# Designing a minibinder for coenzyme PQQ synthesis protein D

The target is coenzyme PQQ synthesis protein D from Actinomycetes.

Target sequence: MSLALAAHVSATETEDGGMVLLDGRSGRHWKLNPTGGAILRVLLGEPSQEAAIGVLLRAHPQSAERIPDDVVNLVRTLRDRQLVAS

Starting binder sequence: MVDLKKVFLKFLSFASKAIAFIRGEPNPINEFPIDYSKIKNKKDLVKALKEYFDAIKELFEERKGKMSKENRKKAEKELKKIKKLIKELEKS

In silico complex, binder last:
């Protein structure tokens, strides 16, 4: 199942290569650093978390050992904070 | 003419880096409790940024003795960027 931003969440790219998510319900902002932003952009464009990991592994072979854990941890945080729809 | 949202987004970038260095752990995602929808003008934004900057400085002072010299220097660099950003906003 593909990941999508929750209906109340909007995203803005930042000059540092990261991203800011606005939770429109609470007015809270969440700052993703460049690594977090790259992961989220791929997650939003792929049909599954496994597919997104595959894309990231091909794009960043030098980070291959940490990519699966980084993806899992980011998705868990996004879901826990209701920033994405599963 | 000053773009308040652009200043706010720069603040978030500098603050997230400072906090990461202060805590000694990079975090791909950080929550910021500032409700930008309540910011109606430059004066409101300056006040909100100063309050959160003060909180970051307090965190820095609390953890300073536990930080590596490298992380302390990096955190100080980001804090200086925040101070400059707020000062420039006040003058704009």
């Amino acid at each position: 199942m593909s990941l999508a931003l929750a209906a109340h969440v909007s995203a803005t790219e930042t000059e540092d290569g990261g991203m800011v998510l606005l939770d429109g319900r609470s007015g809270r902002h969440w700052k993703l650093n460049p690594t977090g932003g790259a992961i989220l952009r791929v997650l939003l464009g792929e049909p599954s978390q496994e597919a997104a990991i595959g894309v990231l592994l091909r794009a960043h072979p030098q980070s291959a050992e940490r990519i699966p854990d980084d993806v899992v941890n980011l998705v868990r945080t996004l879901r826990d904070r209701q920033l994405v729809a599963s | 003419m000053v773009d308040l949202k652009k200043v706010f987004l720069k603040f978030l970038s500098f603050a997230s880096k400072a906090i990461a260095f202060i805590r000694g752990e990079p975090n791909p995602i950080n929550e910021f409790p500032i409700d930008y929808s309540k910011i109606k003008n430059k004066k409101d934004l300056v006040k909100a940024l100063k309050e959160y900057f003060d909180a970051i400085k307090e965190l820095f002072e609390e953890r300073k003795g536990k930080m590596s010299k490298e992380n302390r220097k990096k955190a100080e660099k980001e804090l200086k960027k925040i101070k400059k950003l707020i000062k420039e906003l006040e003058k704009s």

Every structure and binding outcome here is a computational prediction, and none comes from an experiment.

## 1. I to W at position 29

Problem: On the binder's strand, I29 rests against target W30, L32, L74 and T77. Would replacing it with W make a stronger or a weaker candidate?

Solution: Weaker, the prediction says, so the starting design remains the current lead. The candidate cannot be placed on the target with confidence, which leaves its contacts unknown. The indole may be too large for this mostly hydrophobic patch.

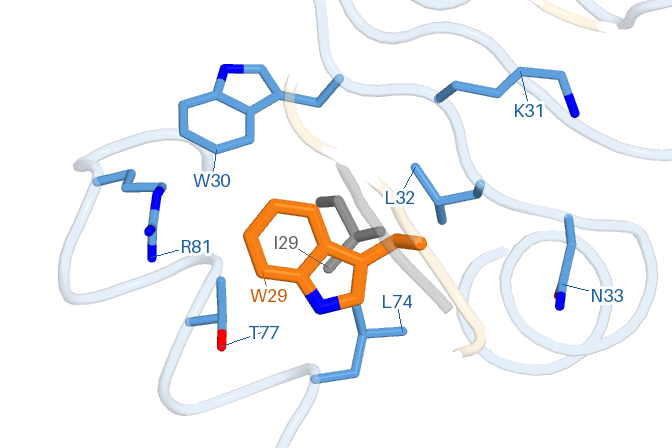
I to W at position 29, with the old side chain gray, the new one orange, and target residues including W30, L32, L74 and T77 blue. These views use one predicted model apiece and draw its polar contacts as dashes; some don't hold up in repeat predictions, and the text doesn't count them.

## 2. I to Y at position 29

Problem: Now try I to Y at position 29, against the same four target residues. Does predicted binding match, exceed or fall short of the current lead's?

Solution: It falls far short, and I29 stays. Again no reliable bound structure emerges. Both results suggest that a compact aliphatic side chain fits here better than a broad aromatic ring.

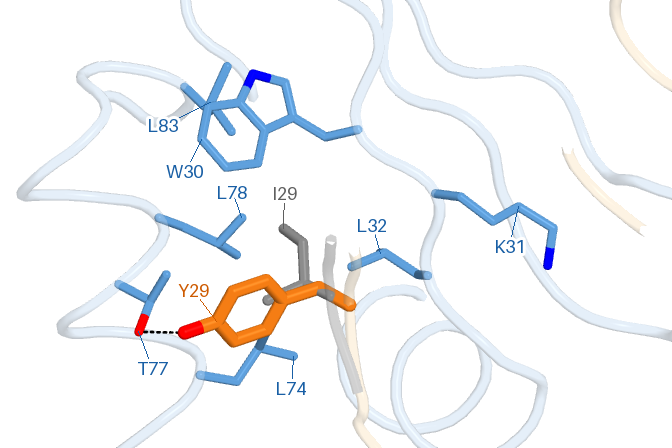
I to Y at position 29, with target W30, L32, L74 and T77.

## 3. Y to F at position 36

Problem: Binder loop residue Y36 only grazes target G27 and H29. With F in its place, would the binder hold on more firmly?

Solution: No, the modelled hold is about as firm, so Y36 stays. F36 is just as peripheral. Elsewhere, binder I34 gains a backbone hydrogen bond to target H29, while binder K5 loses its bond to that residue. The tyrosine hydroxyl appears to matter little.

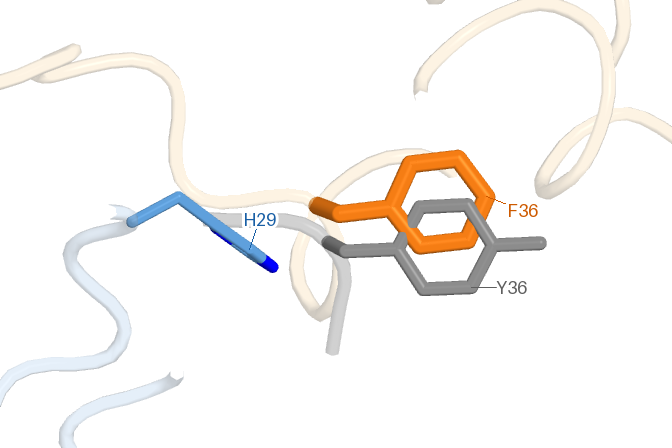
Y to F at position 36, with target H29.

## 4. P to D at position 28

Problem: Binder loop residue P28 shares a backbone-to-backbone hydrogen bond with target N33. Should we expect P to D at position 28 to boost binding?

Solution: No, expect a decline; P28 stays. D28 keeps the backbone bond and adds another hydrogen bond to N33, but it brings a negative charge near target D70. Binder K5 also loses its bond to target H29. Charge repulsion and the loss of proline's rigidity may outweigh the added bond.

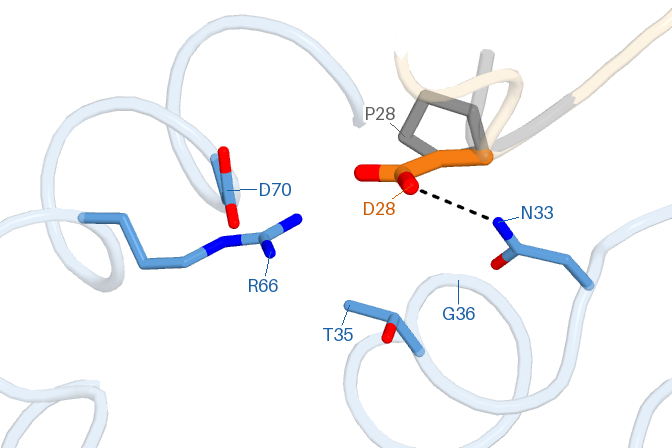
P to D at position 28, with target N33, R66 and D70.

## 5. S to T at position 13

Problem: On the binder's first helix, S13 lightly brushes target T14, D16 and K31. Would T here give a stronger or a weaker candidate?

Solution: Stronger, by prediction, and this candidate becomes the current lead. T13 settles against target D16 and K31. Its extra methyl group probably fills a small gap while the side chain keeps a hydroxyl suited to these charged neighbours.

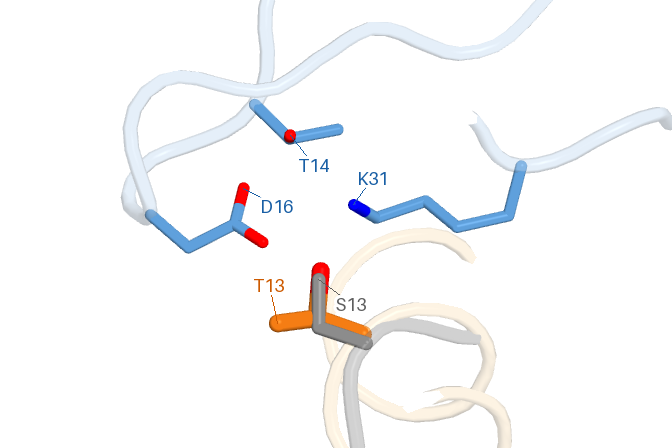
S to T at position 13, with target T14, D16 and K31.

## 6. I to Y at position 29

Problem: With T13 in place, return to I to Y at position 29, where isoleucine meets target W30, L32, L74 and T77. Determine whether this candidate retains, exceeds or falls short of the current lead's predicted binding.

Solution: It falls short by a wide margin, so I29 stays. The bound arrangement is again too uncertain to read. The helix replacement apparently does nothing to make room for a ring here.

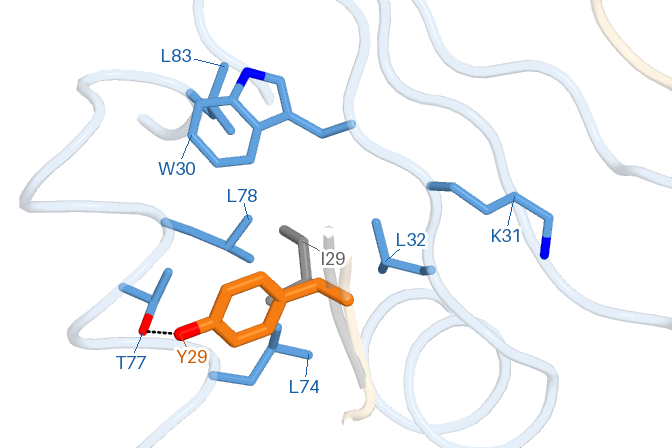
I to Y at position 29, among target W30, L32, L74 and T77.

## 7. K to R at position 5

Problem: K5, on the binder's first helix, hydrogen bonds to target H29. Would R at this position give a firmer grip?

Solution: No, the computed grip is much the same, and K5 stays. R5 lacks the bond and only skims target T12, which suggests that this hydrogen bond contributes little.

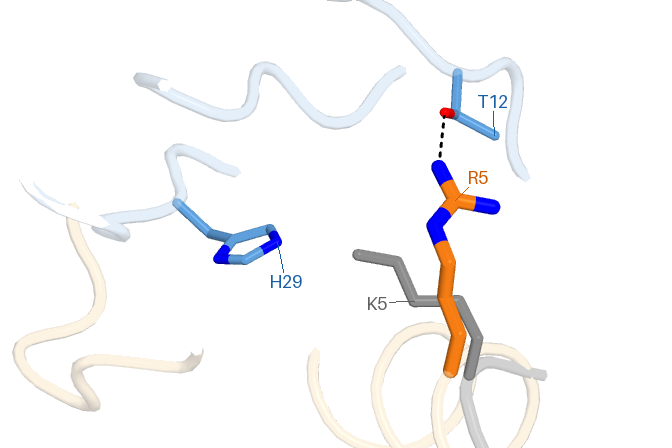
K to R at position 5, with target T12 and H29.

## 8. N to Q at position 30

Problem: Binder strand residue N30 pairs its backbone with that of target K31. Is N to Q at position 30 likely to boost binding?

Solution: Yes, a large boost is predicted, and Q30 joins T13 in the current lead. Q30 makes the same backbone hydrogen bond, so the contacts do not explain the gain. Glutamine generally suits a strand better than asparagine does, which could be one contribution.

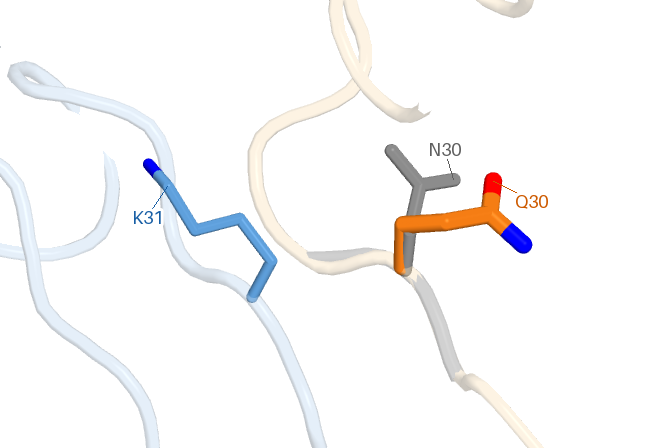
N to Q at position 30, with target K31.

## 9. P to G at position 28

Problem: Consider P to G at position 28, where the binder's backbone bonds to target N33. Is this a stronger or a weaker candidate?

Solution: Much weaker, as modelled, so P28 stays. The backbone bond survives, and binder F32 even gains packing against target H29. The likely cost is flexibility: proline restrains the loop leading into the strand, and both glycine and aspartate give up that restraint.

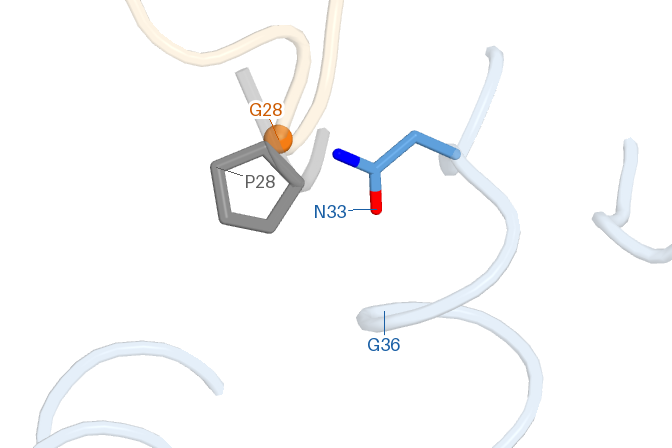
P to G at position 28, with target N33 and G36.

## 10. N to S at position 27

Problem: Binder loop residue N27 makes a backbone hydrogen bond to target N33. With S here, does predicted binding equal, exceed or trail the current lead's?

Solution: It is about equal, and N27 stays. S27 makes the same bond, so either small polar side chain seems able to support this backbone contact.

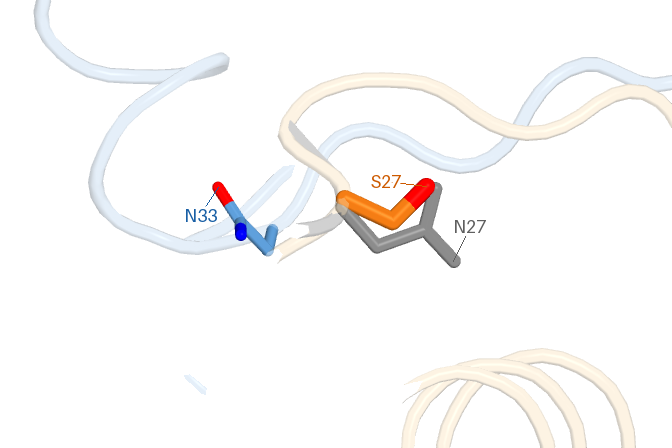
N to S at position 27, with target N33.

## 11. L to Y at position 9

Problem: L9, on the binder's first helix, leans on target V20. If it became Y, would the binder hold the target more tightly?

Solution: No, about as tightly in the prediction, so L9 stays. Y9 keeps the contact with V20 and also reaches target T12 and H29. There seems to be room for a ring, but touching more residues brings no clear benefit.

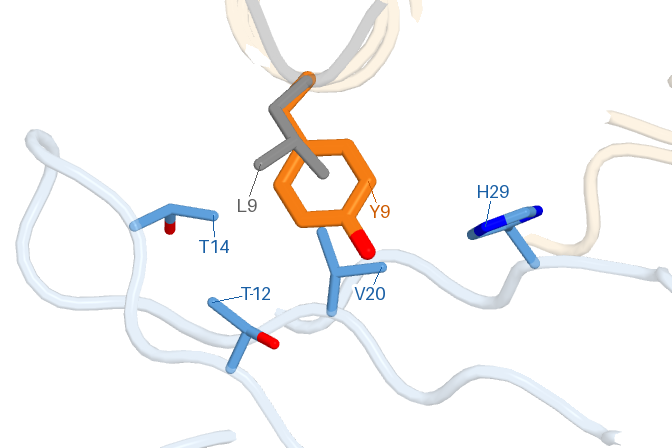
L to Y at position 9, with target T12, V20 and H29.

## 12. E to D at position 31

Problem: Binder strand residue E31 forms a salt bridge with target R28 and lies against target W30. Should we expect a boost from E to D at position 31?

Solution: No, expect a steep decline; E31 stays. D31 keeps both interactions, so the contacts alone do not account for the drop. Being one methylene shorter, aspartate may reach its partners with poorer geometry, and it is generally less comfortable in a strand.

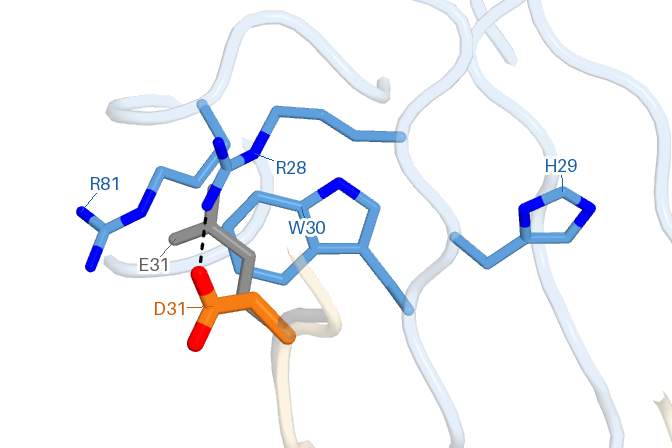
E to D at position 31, with target R28 and W30.

## 13. K to R at position 5

Problem: Binder K5 still hydrogen bonds to target H29. Now that Q30 is present, does K to R at position 5 strengthen or weaken the candidate?

Solution: Neither; it is predicted to be equivalent, and K5 stays. This time R5 both bonds to and rests on target H29, while binder Y36 gains a backbone bond with target G27. Arginine thus appears neutral whether or not it reaches H29.

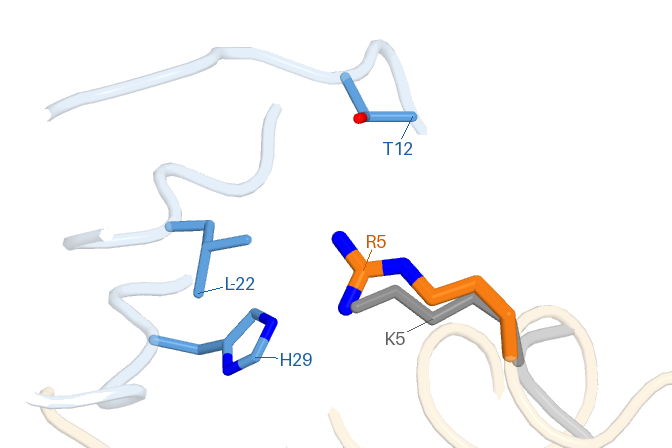
K to R at position 5, with target T12, L22 and H29.

## 14. T to Y at position 13

Problem: Binder T13 sits against target D16 and K31. Decide whether T to Y at position 13 retains, exceeds or falls short of the current lead's computed binding.

Solution: It falls far short, and T13 stays. Y13 still touches D16 but loses the packing against K31. Taken with serine, this suggests a narrow size preference: serine underfills the space, threonine fits, and tyrosine is too bulky to nestle in.

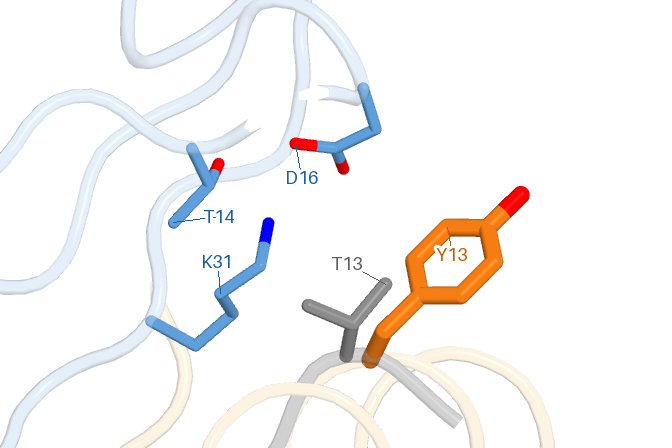
T to Y at position 13, with target T14, D16 and K31.

## 15. K to L at position 10

Problem: K10, on the binder's first helix, makes only glancing contact with target E15. Were it L, would the binder hold on more firmly?

Solution: No, the predicted hold is about the same, so K10 stays. L10 also scarcely reaches E15. The opposite charges of lysine and glutamate probably contribute little at such a marginal contact.

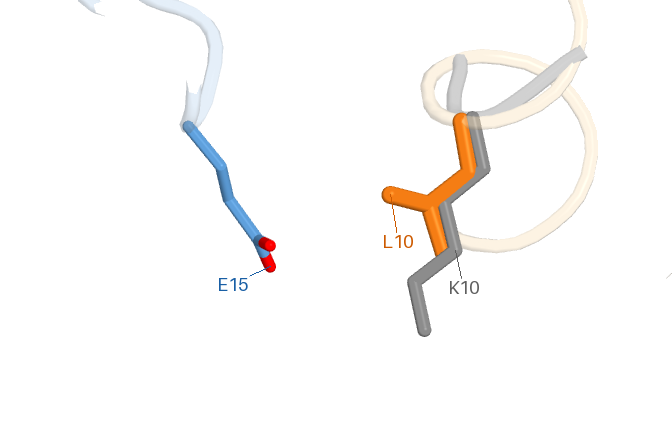
K to L at position 10, with target E15.

## 16. F to I at position 8

Problem: F8, on the binder's first helix, presses against target H29. Should F to I at position 8 improve binding?

Solution: No, a decline is expected, and F8 stays. I8 still contacts H29 and binder L12 gains packing against target K31, but binder K5 loses its bond to H29. That bond seemed dispensable earlier, so the likelier reason is that a flat aromatic ring suits the histidine better than a branched chain.

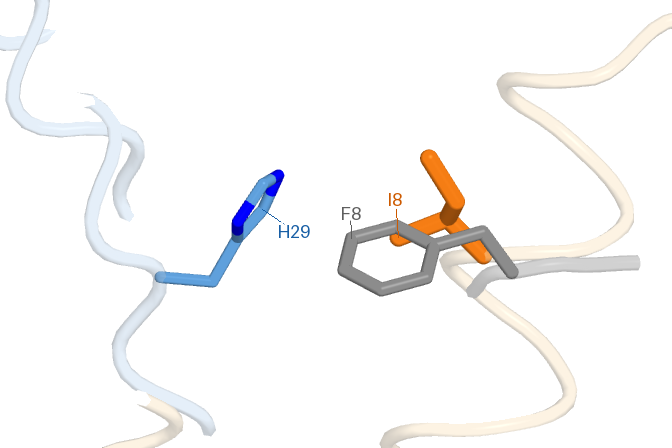
F to I at position 8, with target H29.

## 17. Q to I at position 30

Problem: Binder Q30 bonds to target K31, backbone to backbone. Would I in this strand position make a stronger or a weaker candidate?

Solution: Far weaker, according to the prediction, so Q30 stays. I30 preserves the bond, and the contacts offer no explanation. Isoleucine usually favors strands, so strand preference alone cannot decide this position.

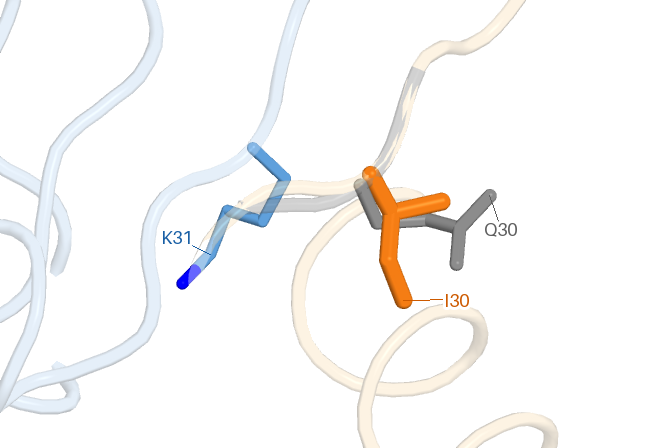
Q to I at position 30, with target K31.

## 18. Q to V at position 30

Problem: Take Q to V at position 30, at the same backbone pairing with target K31. Does modelled binding match, surpass or fall below the current lead's?

Solution: It falls below, and Q30 stays. V30 also keeps the backbone bond. Like isoleucine, valine is nonpolar and branches close to the backbone, and either feature may be unwelcome here.

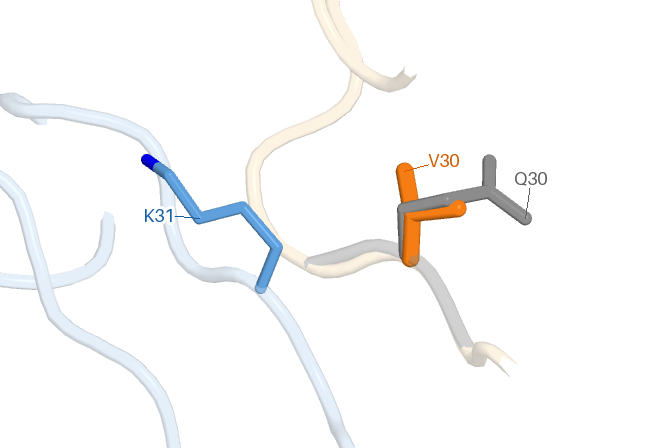
Q to V at position 30, with target K31.

## 19. Q to Y at position 30

Problem: Suppose binder Q30, paired with the backbone of target K31, becomes Y. Would the binder grip more firmly?

Solution: No, less firmly in the prediction, so Q30 stays. The backbone bond is again intact. Since N, I, V and Y all trail Q, the position may prefer a long, flexible, polar side chain, although no contact demonstrates this.

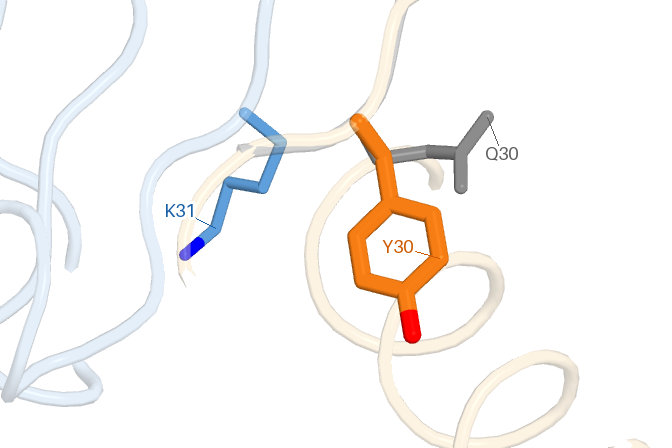
Q to Y at position 30, with target K31.

## What this target wants from a binder

The best design carries S to T at position 13 and N to Q at position 30. It is predicted to bind far better than the starting design, and its interface is modelled with confidence.

Final binder sequence: MVDLKKVFLKFLTFASKAIAFIRGEPNPIQEFPIDYSKIKNKKDLVKALKEYFDAIKELFEERKGKMSKENRKKAEKELKKIKKLIKELEKS

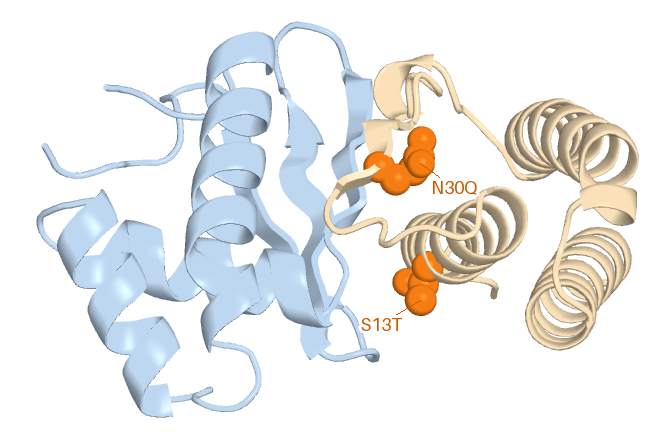
The final complex, with the target pale blue, the binder pale orange, and the changed side chains, T13 and Q30, as orange spheres.

The predictions favor a binder strand that pairs with the target's, joining binder Q30 and F32 to the backbones of target K31 and H29. Side chains matter even where the backbone makes the bond: position 30 does best with glutamine, and position 28, bonded to target N33, with rigid proline. Position 29 favors compact, hydrophobic isoleucine against target W30, L32, L74 and T77. Position 31 favors an acid with glutamate's reach toward target R28.

On the binder's first helix, the predictions favor an aromatic ring at position 8 against target H29, and small, branched threonine at position 13 against target D16 and K31. Binder L12 and S16 also line the interface, but they, like F32, are untested. The replacements tried at binder positions 5, 9, 10, 27 and 36 make little predicted difference.

The predictions argue against large aromatics at binder positions 13 and 29, glycine or aspartate at 28, isoleucine at 8, the shorter N and D at 30 and 31 respectively, and I, V or Y at 30.